User: What surface does this minibinder cover on its target, a Thoeris anti-defense 2-like domain-containing protein?

Target: MNFGDALAYLKDGKRVARVGWNGKGMFLFLVPGSTFKVNRAPLLGIYPEGTEINYHAHIDMKTAQDTVVPWLASQTDVLAEDWEQVV

Starting binder: SRVVAMAEKMLKDLVASAYETIVYNAKEGASLQQLKAALLQFVPHLQHTLEKFYDANGVTDKDDDKQISRIAAEEYKDLRRKVIEAWEEINS

Here is the predicted structure of the unmutated complex.
Amino acid sequence: MNFGDALAYLKDGKRVARVGWNGKGMFLFLVPGSTFKVNRAPLLGIYPEGTEINYHAHIDMKTAQDTVVPWLASQTDVLAEDWEQVV
Amino acid sequence: SRVVAMAEKMLKDLVASAYETIVYNAKEGASLQQLKAALLQFVPHLQHTLEKFYDANGVTDKDDDKQISRIAAEEYKDLRRKVIEAWEEINS
């Protein structure tokens, strides 16, 4: 499926990956937005303590190294047509 | 302490993964502005990750909290520097 379809799956709470990521255990998932107050580093090094942060909804990636990081969409990924649901 | 060493390992692994993800996008033609946005987006991600770590490991000691916070700040500064340097090398 194309990324437009993959995005609809993400918005429905489903996980997606590219077929080319095959066997690496990688997938994307949507994280709902939240608000929180700055109370520790590194945010304290950037914002005053108690600053309210609106952490918008975003897409995270479970990496091949079993970490979770924010996903930065590349042109290649957005234009790909080999997206699939990860069950 | 033991919990500080665990936090340091977790933070280093996480920052290494973030570096690889962000630099991949720089190699794919992302602008410096896009990389700076990704670095800013990573900041609240770190706070949420640390909150989960604190909950999971029962971190309550003030000295441990202070040391973990210092490590997190140092790791983020290092990530930011390395990403900007990588972008500059790719675009030199």

Expert: Its three helices cover strands bearing the target's Phe36, Tyr55 and Val69, loops bearing Arg40 and Leu72, and a helical patch around Pro42. Every structure here, and every gain, loss or tie, is computed rather than measured. Each mutant is built on and compared with the baseline, the best design so far.

User: What does S69Q do?

Expert: Binder Ser69, in helix 3, only grazes target Arg40 and Ala41. The mutant ties with the starting design in silico. Glutamine rests against Arg40 and hydrogen-bonds to the Ala41 backbone, perhaps gaining only enough to pay for immobilizing a flexible side chain.

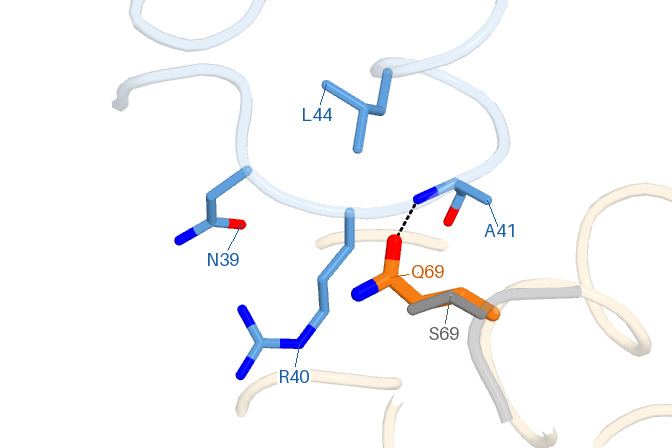
S69Q is shown near target Asn39, Arg40 and Ala41, with the old side chain gray, the new one orange and target residues blue. The close-ups each come from a single predicted structure, whose polar contacts are dashed; the description keeps to bonds found in a majority of the models.

User: And H48L?

Expert: Binder His48, in helix 2, has no consistent target contact. This mutant is far more likely to bind, by the model, and becomes the baseline. Leucine lies against target Phe36 and Tyr55, and binder Gln41 now also meets Tyr55. A nonpolar side chain probably covers these aromatic rings better than polar histidine.

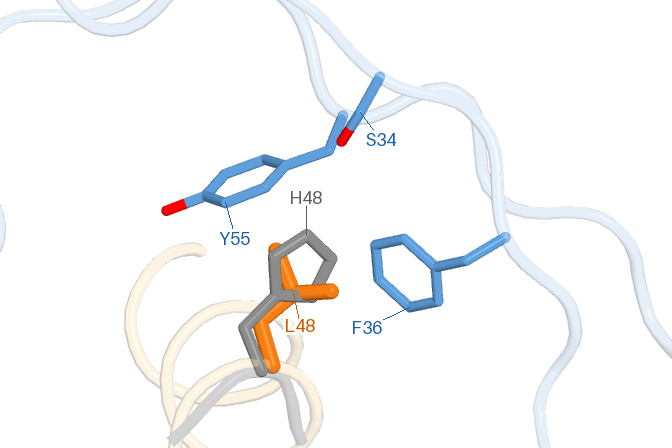
H48L is shown beside target Ser34, Phe36 and Tyr55.

User: What about L48P?

Expert: Binder Leu48 touches target Phe36 and Tyr55. The mutant underperforms in silico, so leucine stays. Proline reaches both rings, but binder Gln41, Pro44 and Gln47 lose contact with target Tyr55, Phe36 and Leu43, respectively. Lacking a backbone amide hydrogen, proline may distort the helix here.

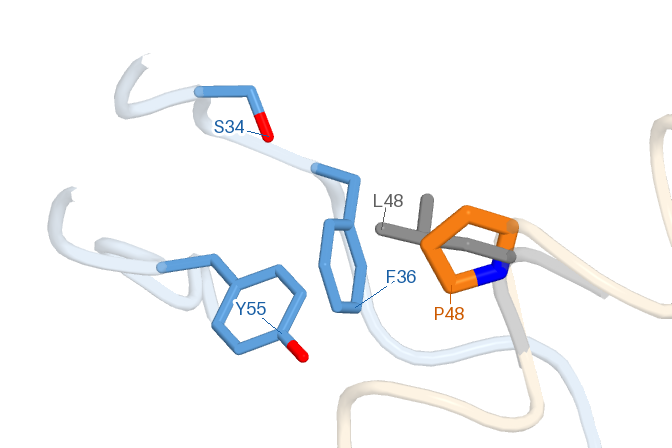
L48P is shown beside target Ser34, Phe36 and Tyr55.

User: How does V43I fare?

Expert: Binder Val43, in helix 2, sits against target Pro42, Leu43 and Ile46. By the model, binding is about as likely as before, and the baseline stands. Isoleucine keeps Leu43 and Ile46 but loses Pro42, while binder Tyr54 loses a hydrogen bond to target Arg40. Extra bulk seems to offer nothing.

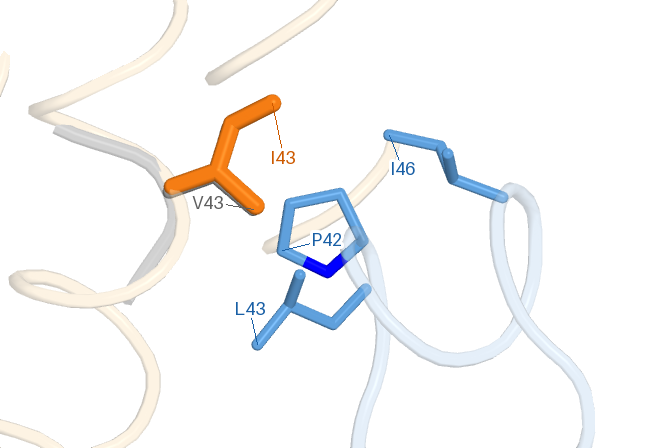
V43I is shown with target Pro42, Leu43 and Ile46.

User: And Q47I?

Expert: Binder Gln47, in helix 2, touches target Phe36, Arg40 and Leu43 and hydrogen-bonds to Asn39 and the backbones of Lys37 and Asn39. The mutant performs comparably in silico and is not kept. Isoleucine retains only Phe36 and Leu43. Nonpolar burial may offset the lost hydrogen bonds, which carry a cost in shedding water.

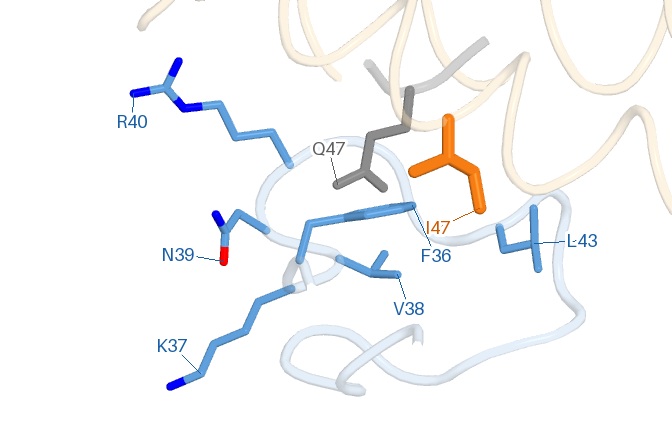
Q47I is shown among target Phe36, Lys37, Asn39, Arg40 and Leu43.

User: What happens with S17N+Y76W?

Expert: Binder Ser17, in helix 1, hydrogen-bonds to target Thr67, and binder Tyr76, in helix 3, touches target Pro42. The pair is less likely to bind, by the model, and is dropped. Asparagine shifts the hydrogen bond to target Thr63 while touching Gln65 and Thr67, and tryptophan spans target Pro42 and Ile46. The shifted bond may be poorer, but neither mutation is tested alone.

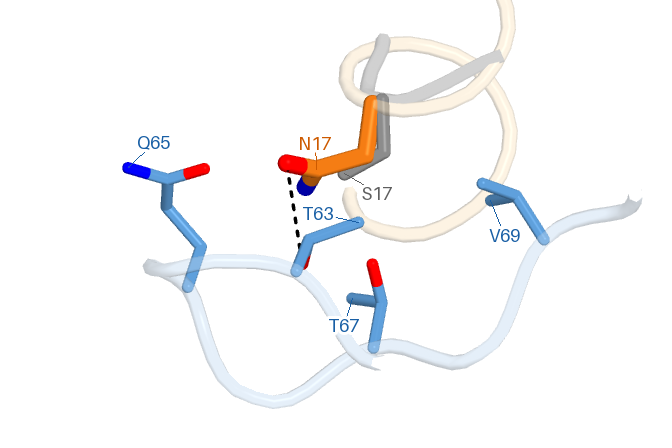
S17N is shown near target Thr63, Gln65 and Thr67.

User: And E28L+Q41M?

Expert: Binder Glu28, in helix 1, touches target Ser74 and hydrogen-bonds to Thr76, while binder Gln41, in helix 2, meets target Tyr55 and Pro70. In silico, this mutant underperforms the baseline. Leucine only brushes Ser74, and methionine hardly reaches Tyr55 or Pro70. Either loss could be responsible, despite an added contact between binder Ala38 and target Leu72.

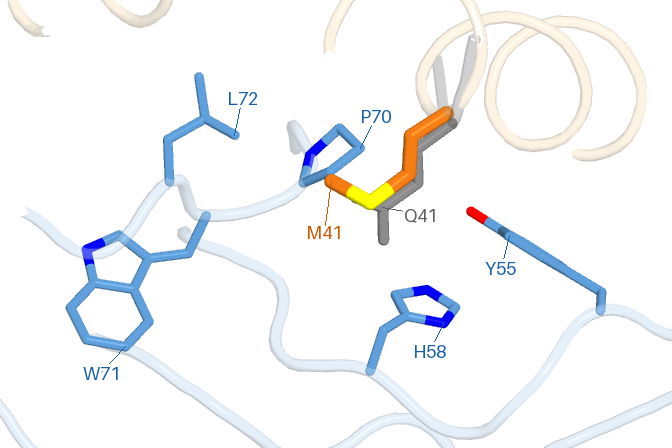
Q41M is shown near target Tyr55, Pro70 and Leu72.

User: What does H45Y do?

Expert: Binder His45, in helix 2, hydrogen-bonds to the target's Val68 backbone and nestles against Val68, Val69 and Pro70. The mutant is far less likely to bind, by the model. It cannot be placed reliably on the target, so its contacts are unknown. Tyrosine is plausibly too long to reproduce histidine's fit and hydrogen bond.

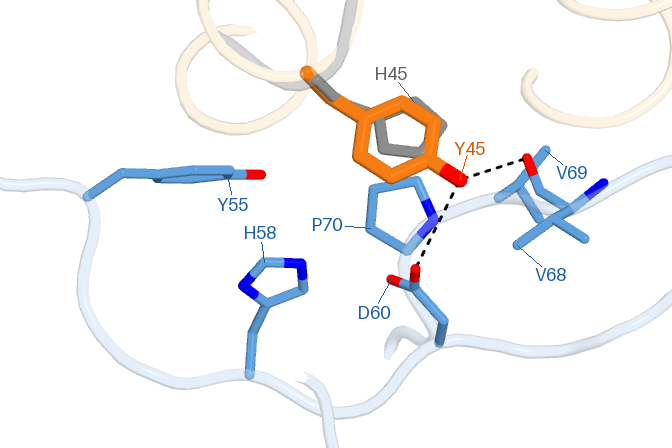
H45Y is shown with target Val68, Val69 and Pro70.

User: How about L14F?

Expert: Binder Leu14, in helix 1, skims target Thr67, Val68 and Val69. The mutant underperforms by a wide margin in silico. Phenylalanine presses on Val69 and the binder gains contacts with target Leu72, but binder His45 loses its hydrogen bond, and binder Gln41 leaves target Tyr55 and Pro70. The ring may push the binder out of position.

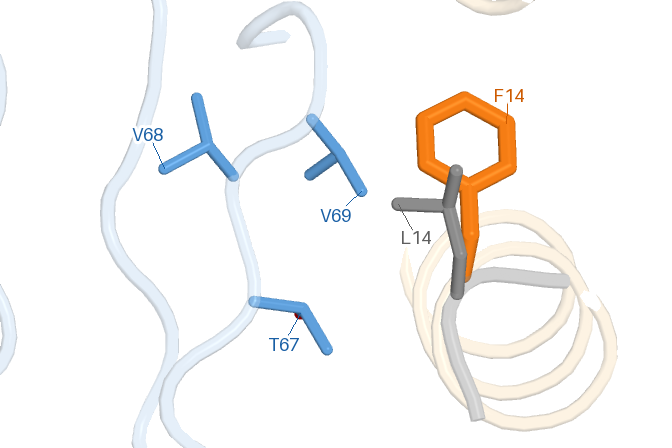
L14F is shown beside target Thr67, Val68 and Val69.

User: And N25L?

Expert: Binder Asn25, in helix 1, touches target Leu72 and hydrogen-bonds to the backbones of Leu72 and Ser74. The result is roughly a tie in silico, so asparagine stays. Leucine touches both residues, and binder Ile22 and Ala38 join it at Leu72, while binder Gln41 loses its contacts. New packing may balance the losses.

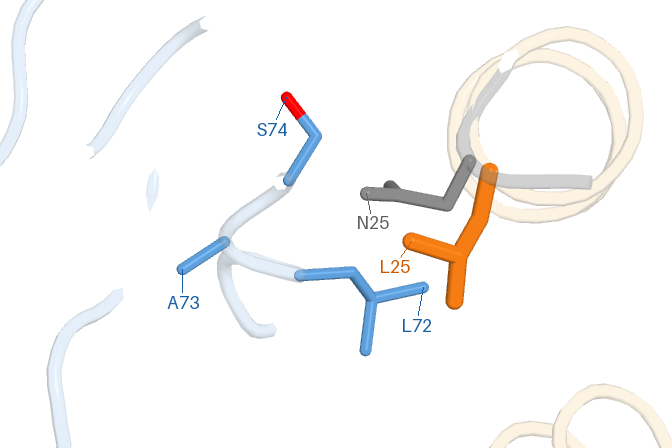
N25L is shown with target Leu72, Ala73 and Ser74.

User: What about L48I?

Expert: Binder Leu48 covers target Phe36 and Tyr55. The mutant is about equally likely to bind, by the model, and leucine remains. Isoleucine covers both rings too, though binder Gln41 loses Tyr55. The site seems to accept nonpolar side chains that leave the helical backbone intact.

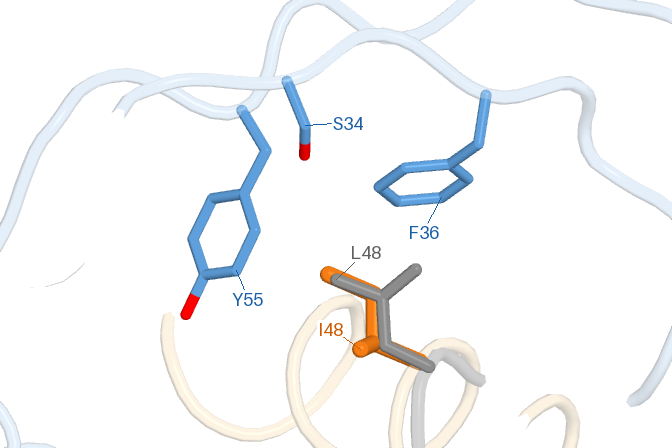
L48I is shown beside target Ser34, Phe36 and Tyr55.

User: And Y54W?

Expert: Binder Tyr54, in helix 2, lies against target Arg40 and hydrogen-bonds to it. Performance in silico hardly changes, and the baseline holds. Tryptophan touches Arg40 without that bond, while binder Gln47 and Leu50 lose Arg40, and Gln47 also loses its bond to target Lys37. Either aromatic ring may cover arginine adequately.

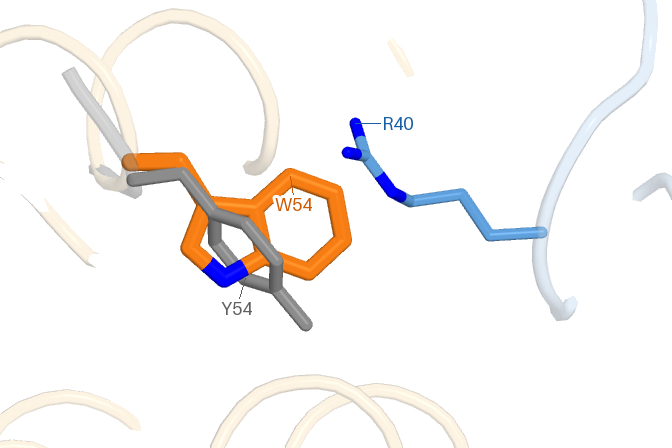
Y54W is shown next to target Arg40.

User: How does P44M fare?

Expert: Binder Pro44, in helix 2, touches target Phe36 and Tyr55. The mutant greatly outperforms the baseline in silico and replaces it. Methionine keeps both contacts and extends to target Ile53, and binder Gln41 gains a hydrogen bond to Tyr55. At target Arg40, binder Glu51 makes contact, while Leu50's contact, Tyr54's hydrogen bond and Asp65's salt bridge disappear from the binder side. Fuller nonpolar packing, a more regular helix, or both could explain the gain.

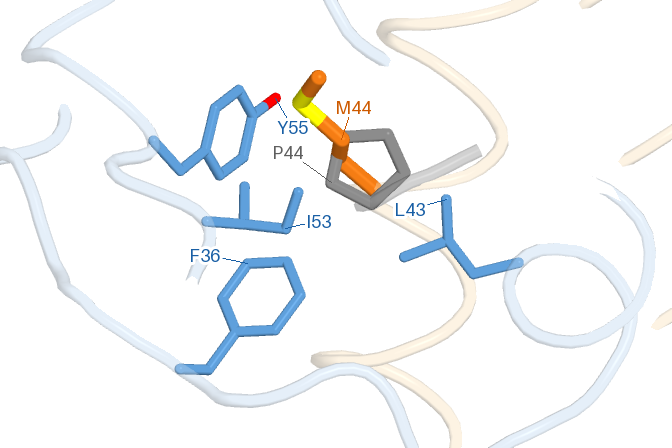
P44M is shown among target Phe36, Leu43, Ile53 and Tyr55.

User: What about M44I+Q47F?

Expert: Binder Met44 touches target Phe36, Ile53 and Tyr55, and binder Gln47 lies along target Phe36, Val38, Arg40 and Leu43, hydrogen-bonding to Lys37 and Asn39. By the model, the pair is about as likely to bind as the baseline, which stays. Isoleucine loses Ile53, and phenylalanine keeps Phe36, Arg40 and Leu43 without hydrogen bonds. Reaching Ile53 may therefore be optional, although one mutation could mask the other.

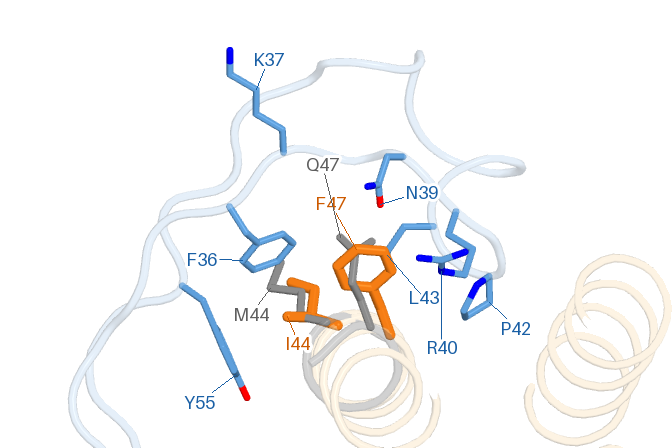
M44I+Q47F is shown with target Phe36, Arg40, Leu43 and Tyr55.

User: And A18M?

Expert: Binder Ala18, in helix 1, scarcely reaches target Val69. The mutant comes out level in silico and is not kept. Methionine makes fuller contact with Val69, but perhaps buries too little surface to matter.

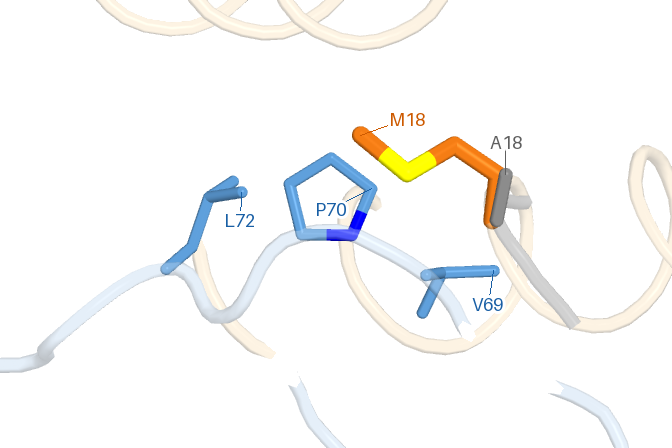
A18M is shown near target Val69, Pro70 and Leu72.

User: What does T21L+V43A do?

Expert: In this baseline, binder Thr21, in helix 1, grazes target Val69, Pro70 and Leu72, while binder Val43 touches target Pro42, Leu43 and Ile46. The pair is more likely to bind, by the model, and becomes the baseline. Leucine meets target Trp71, and alanine keeps only Leu43. Binder Met44 and Ala72 gain target Leu43 and Ala41, respectively. Leucine may add nonpolar burial while alanine lets neighbors settle closer, but their effects cannot be separated.

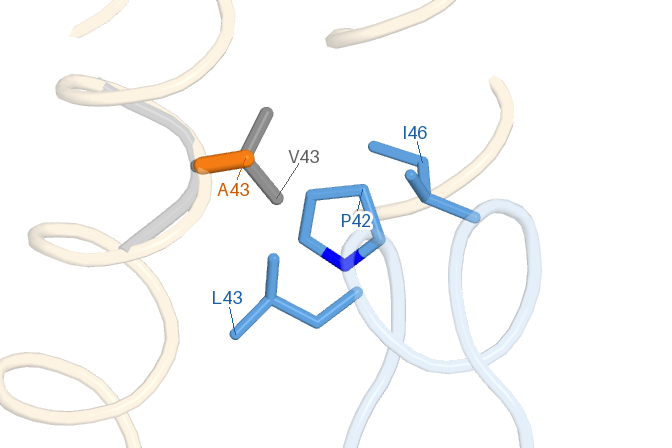
V43A is shown with target Pro42, Leu43 and Ile46.

User: And A73G+Y76W?

Expert: In helix 3, binder Ala73 brushes target Ala41, and binder Tyr76 now touches target Pro42 and Ile46. The mutant roughly matches the baseline in silico and is set aside. Glycine only skims Ala41 and Pro42, tryptophan keeps tyrosine's partners, and binder Leu50 regains target Arg40. Either ring seems acceptable, which tentatively points to S17N as the problem in S17N+Y76W, though the backgrounds differ.

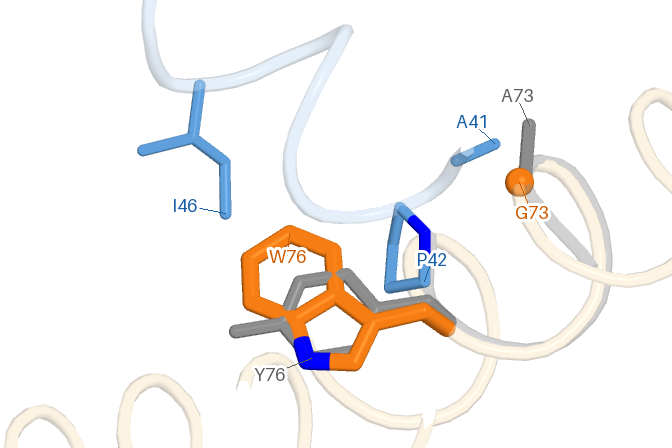
A73G+Y76W is shown near target Ala41, Pro42 and Ile46.

User: Which design ranks highest overall?

Expert: The one carrying T21L+V43A+P44M+H48L. It far outperforms the starting design in silico, and its interface is predicted with confidence.

Final binder: SRVVAMAEKMLKDLVASAYELIVYNAKEGASLQQLKAALLQFAMHLQLTLEKFYDANGVTDKDDDKQISRIAAEEYKDLRRKVIEAWEEINS

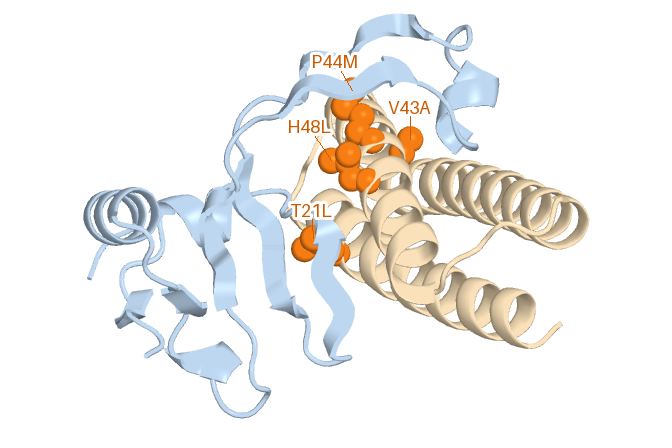
The whole complex is shown with the target pale blue, the binder pale orange and the side chains changed by T21L+V43A+P44M+H48L as orange spheres.

User: What does this target want from a binder?

Expert: The predictions favor nonpolar side chains at binder positions 44 and 48 over target Phe36 and Tyr55, with methionine and leucine giving the largest gains. They also favor keeping binder His45 against the target's Val68 backbone, and pairing binder Leu21, on target Trp71, with a small alanine at 43.

Binder positions 25 and 47 accept either hydrogen-bonding or nonpolar side chains. Tyrosine or tryptophan appears to serve at 54, against target Arg40, and at 76, against target Pro42. Longer side chains at 18 and 69 add contacts without predicted benefit.

The predictions disfavor proline at binder position 48 and, more strongly, phenylalanine at 14 or tyrosine at 45. They also lean toward keeping the binder's polar Ser17, Glu28 and Gln41, though that evidence comes only from paired mutations.